User: A threonine on my target offers its backbone for a hydrogen bond with a 65-residue minibinder. The target is the crossover junction endodeoxyribonuclease RuvC from Cardinium.

Target sequence: MGGKIIIGLDPGSLIMGFGIIQESAIGSAIKLIDYGILELKKYKGHMLRMRHIYLHMVGLFQKHTPDAVAIESIFYGSNVQSMLKLGRAQGVAIAAALACDMPITEYAPRKVKQAVTGNGNASKEQVAAMVGHLLNLPIPSTFLDASDALAVALCHSQQRLSSTAKPKTWSQFITAHPNRKLSVC

Starting binder: MFVERIGEEGNTVYFLAMNAQGRLLAHYMKKDSPDVTVVEVDMDEVSNFEEAVRKALELAREAQQ

The predicted pose of the binder on its target:
């Protein structure tokens, strides 16, 4: 089926998360394809870790041939050195996507959290819980880094599929959710 | 798919959501807890968006018991 494949990425210098979803070509259904993390601690040194991010991302894009890549933006914090390392990790992932001719979009962390929980300041655990409910999946506590990447993918899907945001009337609500109208029959 | 904040009582915030399969959900979160409690809203019991919000709040409050 010709539904679009979206890869969401949660950049990190020691652990990078990824999540892969497929949109239905018709309607609003979303299927989970895969998720996971890239563990980088075993590679000695920041530059070697950047190399492995690039190679892993190219492999991921070649394997799944996504129609879109979504990545979480770096947020300002108090630790400049950590921010620089995260920026490099993000930059390497972006470069891999571009080298593979993949369209890529950045999303602010607050936007991602708002999209999946309704709360732009949600905790990582709250994000993981809502990602599980939105995809109808059990979420163990060890899922946290991958769930952030899935949240980025879901955020992208939400933004791409509709510009109308929220229904203002019941008519708009029913039109946006067509399976609802058949429940009486 | 959407998620919308529909109310707040003390430390608890309430939401209405529609999942990837088109099911309508009520959920709540406490500001100091990682837990999320979710209950499905029967769409046959509501006629408009405002009724869906009221039902979601009712179900979410009952689920806290």
């Amino acid at each position: 089926m010709g539904g679009k494949i979206i890869i969401g990425l949660d950049p990190g210098s020691l652990i990078m998360g990824f999540g892969i979803i497929q949109e239905s070509a018709i309607g609003s259904a979303i299927k989970l394809i895969d998720y996971g993390i890239l563990e980088l601690k075993k590679y000695k040194g920041h530059m070697l870790r950047m190399r492995h991010i690039y190679l892993h991302m190219v492999g991921l894009f070649q394997k799944h041939t996504p129609d879109a890549v979504a990545i979480e933006s770096i947020f300002y914090g108090s630790n400049v050195q950590s921010m620089l390392k995260l920026g490099r990790a993000q930059g390497v992932a972006i470069a891999a996507a571009l080298a593979c001719d993949m369209p890529i979009t950045e999303y602010a962390p607050r936007k991602v959290k708002q999209a999946v929980t309704g709360n732009g300041n949600a905790s990582k655990e709250q994000v993981a819980a809502m990602v599980g409910h939105l995809l109808n999946l059990p979420i163990p506590s060890t899922f946290l880094d991958a769930s952030d990447a899935l949240a980025v993918a879901l955020c992208h899907s939400q933004q791409r599929l509709s510009s109308t945001a929220k229904p203002k009337t019941w008519s708009q609500f029913i039109t946006a959710h067509p399976n609802r109208k058949l429940s009486v029959c | 798919m959407f998620v919308e904040r529909i109310g707040e009582e003390g430390n608890t915030v309430y939401f209405l959501a529609m999942n990837a399969q088109g099911r309508l959900l009520a959920h709540y979160m406490k500001k100091d807890s990682p837990d999320v409690t979710v209950v499905e809203v029967d769409m046959d019991e509501v006629s408009n968006f405002e009724e869906a919000v009221r039902k979601a709040l009712e179900l979410a409050r009952e689920a806290q018991q």

Binder H27 makes that bond to target T117 and rests against target M130. Is H27->Y predicted to make the binder stick better?

Reply: All structures and binding outcomes here are computed, with none measured at the bench. Yes, predicted binding improves, and this candidate becomes the current lead. Y27 keeps both interactions, while binder L24 loses touch with target F173. The larger ring may fit better, but the contacts alone don't explain the gain.

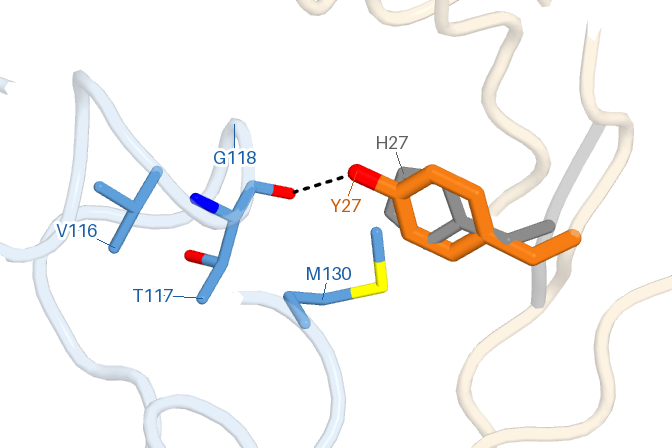
H27->Y beside target T117 and M130, with the old side chain gray, the new one orange and target residues blue. Throughout, dashed lines are the polar contacts of just the one model drawn; the text goes by what most predictions agree on, which may be fewer bonds.

User: Binder A20, in a loop, touches target I30 and L135 and shares a backbone hydrogen bond with target L134. Would A20->K hurt?

Reply: Yes, it's predicted to hurt badly. No reliable bound arrangement emerges. A long, charged lysine probably suits this close, hydrophobic spot poorly.

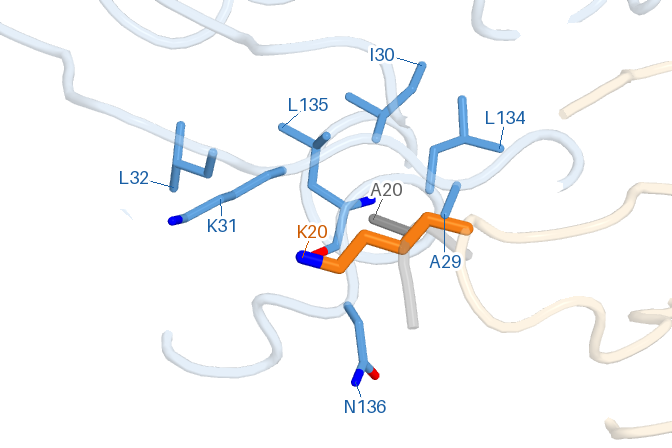
A20->K among target I30, L134 and L135.

User: Should Y27->F, at the strand position contacting target T117 and M130, go into affinity maturation?

Reply: No; it seems to undermine modelled binding, and the binder's placement becomes uncertain. Phenylalanine lacks only the hydroxyl, which suggests that the hydrogen bond to the target backbone matters.

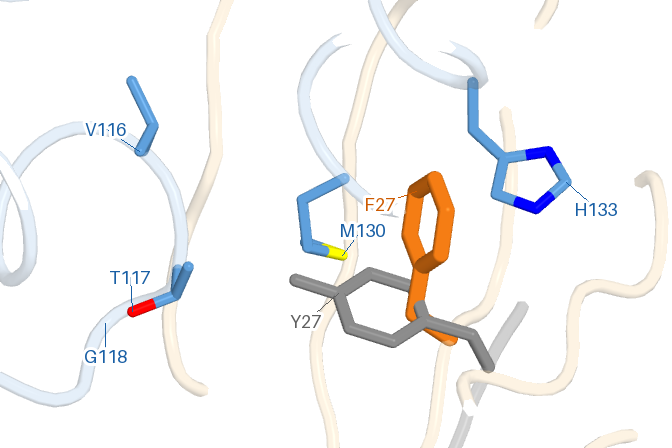
Y27->F near target T117, M130 and H133.

User: I need a binder at least as good as the current lead. Does E4->M, at a first-strand position with no steady target contact, clear that bar?

Reply: Yes, it's expected to match it. M4 reaches target K166, but that contact apparently adds little, and the lead keeps E4.

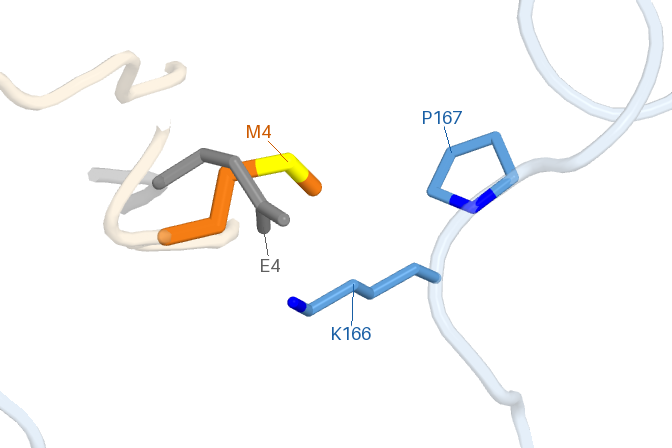
E4->M beside target K166 and P167.

User: Report the expected outcome of Y27->F, D35->Q and F49->V together. Y27 bonds to target T117, loop residue D35 grazes target Q126, and helix residue F49 lies against target W170.

Reply: Binding is likely impaired, and the complex has no dependable structure. Y27->F is harmful alone and could account for this, so the other mutations can't be judged.

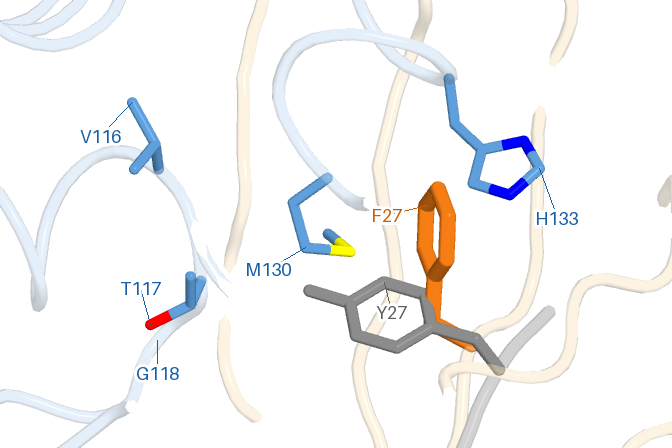
Y27->F in this combination, near target T117 and M130.

User: Do M18->R, N19->D and Y27->H improve predicted binding? On the second strand, M18 touches target F173 and N19 touches target L134, while Y27 meets target T117 and M130.

Reply: No, predicted binding gets worse. Those contacts survive, R18 adds packing and a hydrogen bond with target H177, and binder V3 reaches target G118. Returning to histidine may cost more than these additions provide, though the new charges could also contribute.

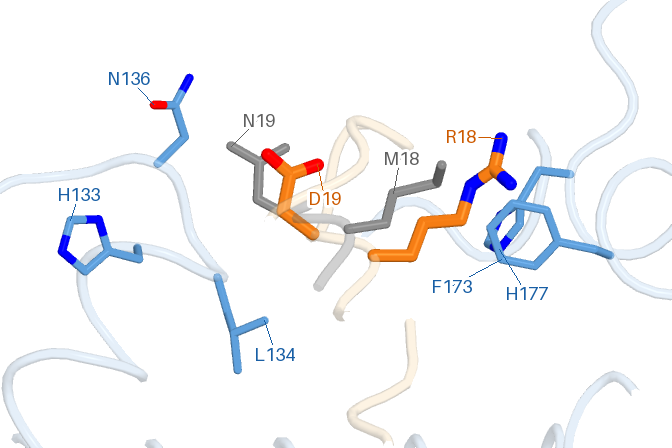
M18->R and N19->D near target L134, F173 and H177.

User: Would F2->K, E4->D and N48->F hurt? First-strand F2 leans on target W170, E4 has no steady partner, and loop residue N48 brushes target W170 and R180.

Reply: Yes, a large loss is predicted, with no trustworthy placement. Trading an aromatic contact for lysine is a plausible cause, but no mutation is isolated.

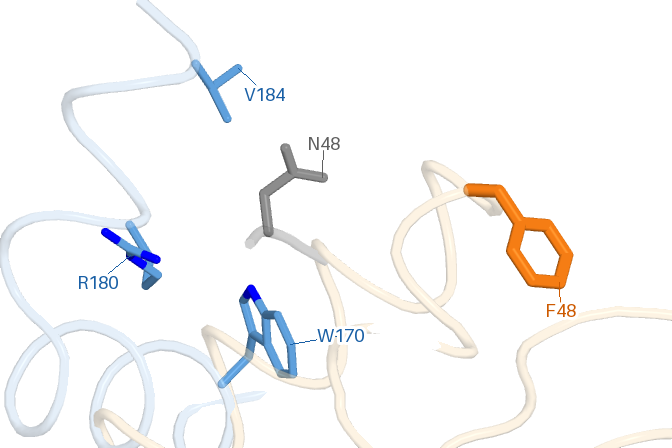
N48->F, laid onto the earlier design's pose, near target W170 and R180.

User: Should A20->K, M43->A and S47->Y go forward? All sit in loops: A20 against target I30, L134 and L135, M43 against target H177, and S47 just reaching target R180.

Reply: No; they seem to weaken computed binding and leave the bound arrangement unclear. Lysine at 20 is the likely culprit. The loss is smaller than with A20->K alone, for no evident reason.

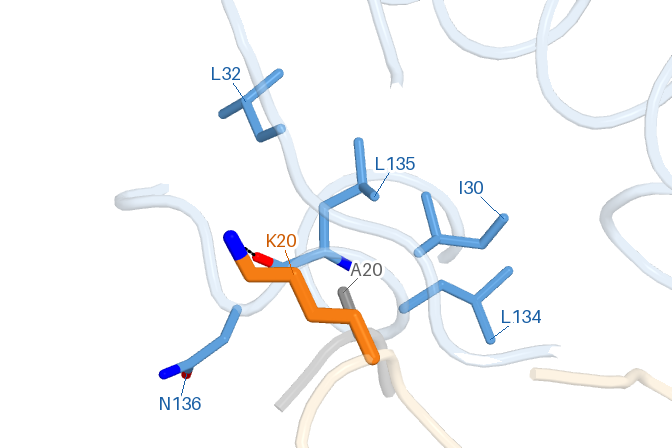
A20->K in this combination, near target I30, L134 and L135.

User: Does F49->E, replacing the helix residue that rests on target W170, at least equal the current lead?

Reply: Yes, it's predicted to match it, though it isn't adopted. E49 only skims target W170, so that aromatic contact appears dispensable.

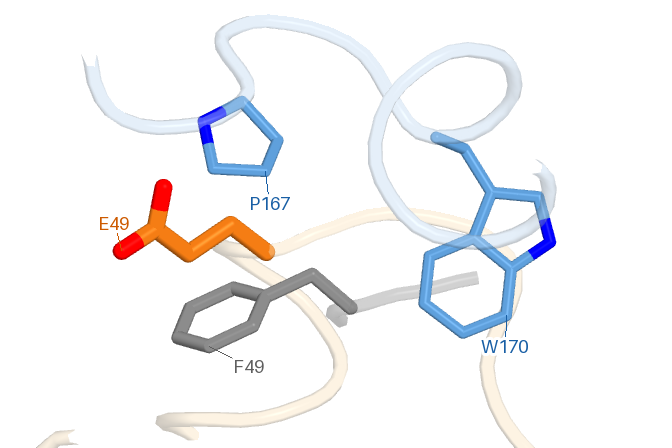
F49->E beside target P167 and W170.

User: Report the expected outcome of V13->G in the second strand, K31->N in a loop and E51->D in the helix. None of these binder residues steadily contacts the target.

Reply: Binding is likely much improved, and this candidate becomes the current lead. Binder N31 brushes target N119, while G13 and D51 stay off the interface. Nearby, the backbone of binder K30 gains a hydrogen bond to target Q126, and binder P34 meets target E125. The loop may settle closer to the target, but no single mutation can take the credit.

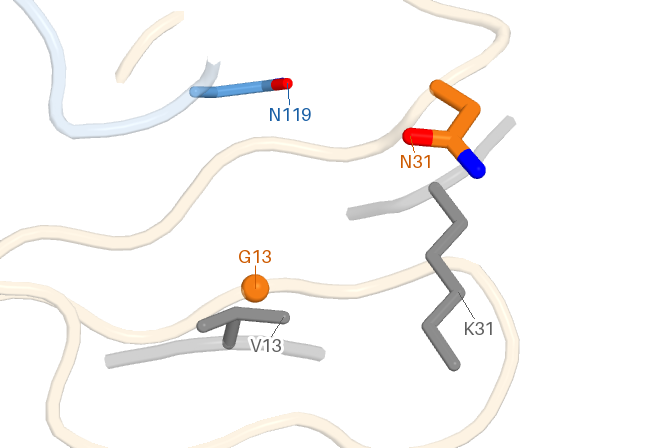
K31->N and V13->G, with target N119.

User: Binder V38, on the fourth strand, sits against target H133. Does V38->Q make the modelled binder stick better?

Reply: No, predicted binding becomes far worse. Q38 still touches target H133, so lost contact isn't the explanation. A compact, nonpolar, strand-favoring valine may fit that ring better than flexible, polar glutamine.

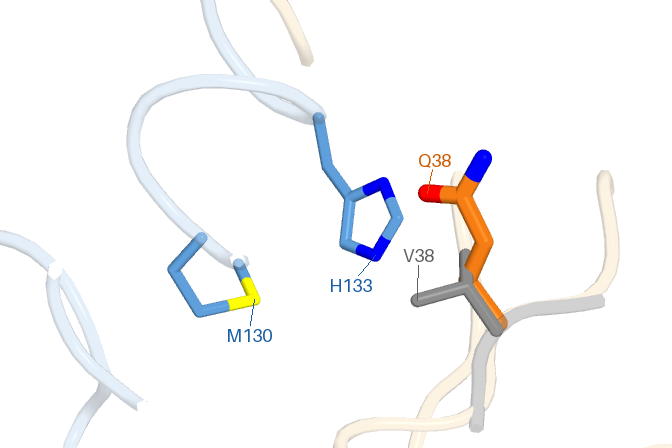
V38->Q beside target M130 and H133.

User: Would A60->L hurt? This helix position has no steady target contact.

Reply: No, it's predicted to help, and the candidate becomes the current lead. L60 also stays clear of the target. Leucine might stabilize the binder's own fold, although the interface contacts can't show that.

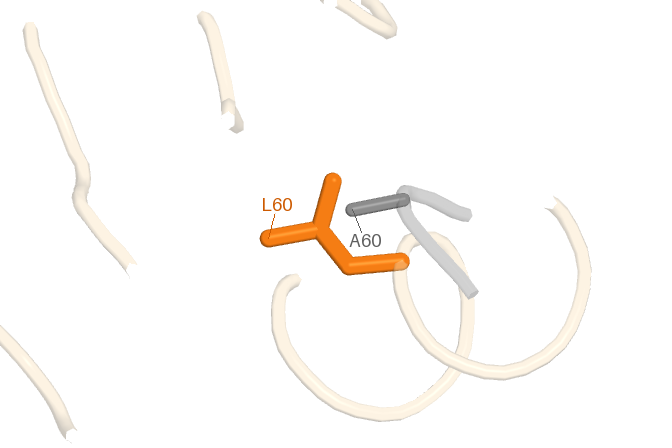
A60->L, with no target residue close enough to draw.

User: Should M29->V go into affinity maturation? Binder M29, on the third strand, touches target T117, N119 and Q126.

Reply: No; it seems to undermine predicted binding severely, leaving no reliable docking. Short, branched valine probably can't span the surface that methionine covers.

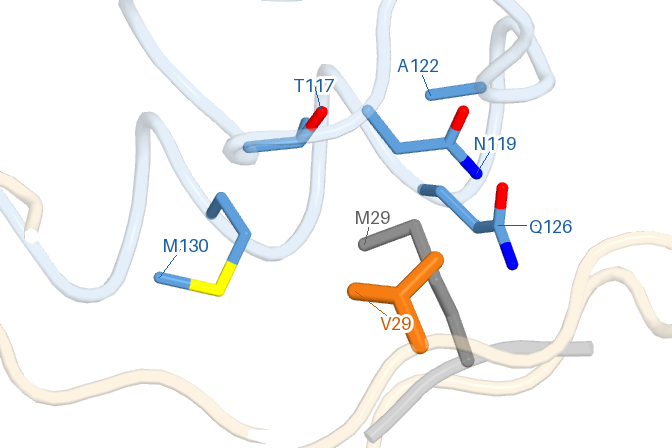
M29->V among target T117, N119 and Q126.

User: Does a candidate with M18->L, Y27->N and V46->A measure up to the current lead? M18 contacts target F173 and H177, Y27 contacts target T117 and M130, and loop residue V46 grazes target W170.

Reply: No, it's predicted to fall far short. L18 and A46 keep their positions' contacts, but N27 retains only target M130, losing the bond and packing with target T117. Binder M1 also loses its backbone bond to target S28, and binder M29 parts from target N119. Asparagine may be too short, though its effect isn't isolated.

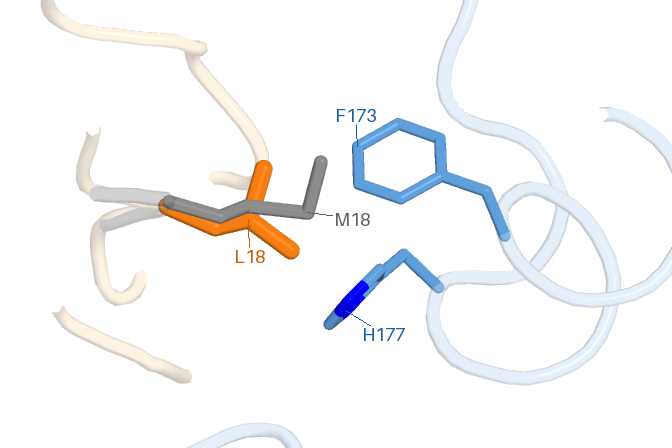
M18->L beside target F173 and H177.

User: Report the expected outcome of F49->E in the current lead, where F49 touches target F173.

Reply: Binding is likely comparable, and F49 stays. E49 lies against target W170 instead, again suggesting a tolerant position.

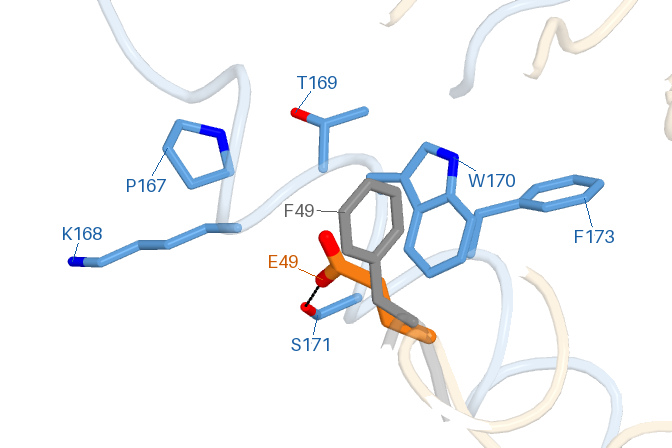
F49->E near target W170 and F173.

User: Which design comes out best, and what does this target want?

Reply: The best carries V13->G, H27->Y, K31->N, E51->D and A60->L, and is predicted to bind far better than the start.

Its sequence is: MFVERIGEEGNTGYFLAMNAQGRLLAYYMKNDSPDVTVVEVDMDEVSNFEDAVRKALELLREAQQ

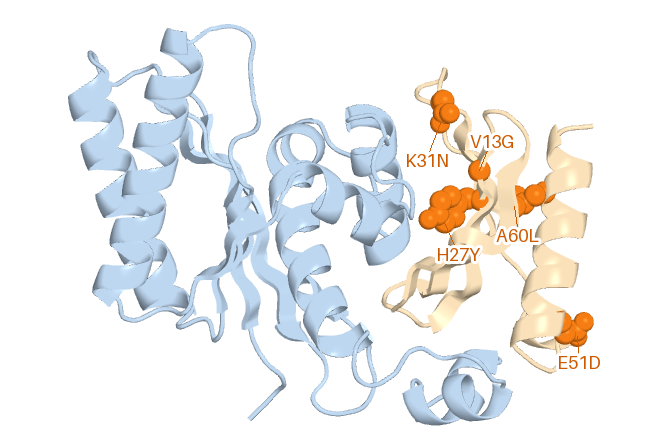
The final complex, with the target pale blue, the binder pale orange and side chains that differ from the start as orange spheres.

The predictions favor a binder whose strands and loops fit closely against target T117, Q126, M130, H133 and L134. At binder position 27, they prefer a ring that can hydrogen-bond to the target backbone, with tyrosine ahead of histidine. They also favor small alanine at 20, long, flexible methionine at 29 and compact, nonpolar valine at 38. Binder M1, V3 and V36 add nonpolar contacts, and binder D44 forms a salt bridge with target R180, though none of these is varied.

Positions with little or no target contact count too: leucine at 60 and the binder's G13, N31 and D51 as a set improve predicted binding, while methionine at 4 or glutamate at 49 changes little. The substitutions to avoid, on these predictions, are lysine at 20, loss of the hydrogen bond donor at 27, short valine at 29 and polar glutamine at 38.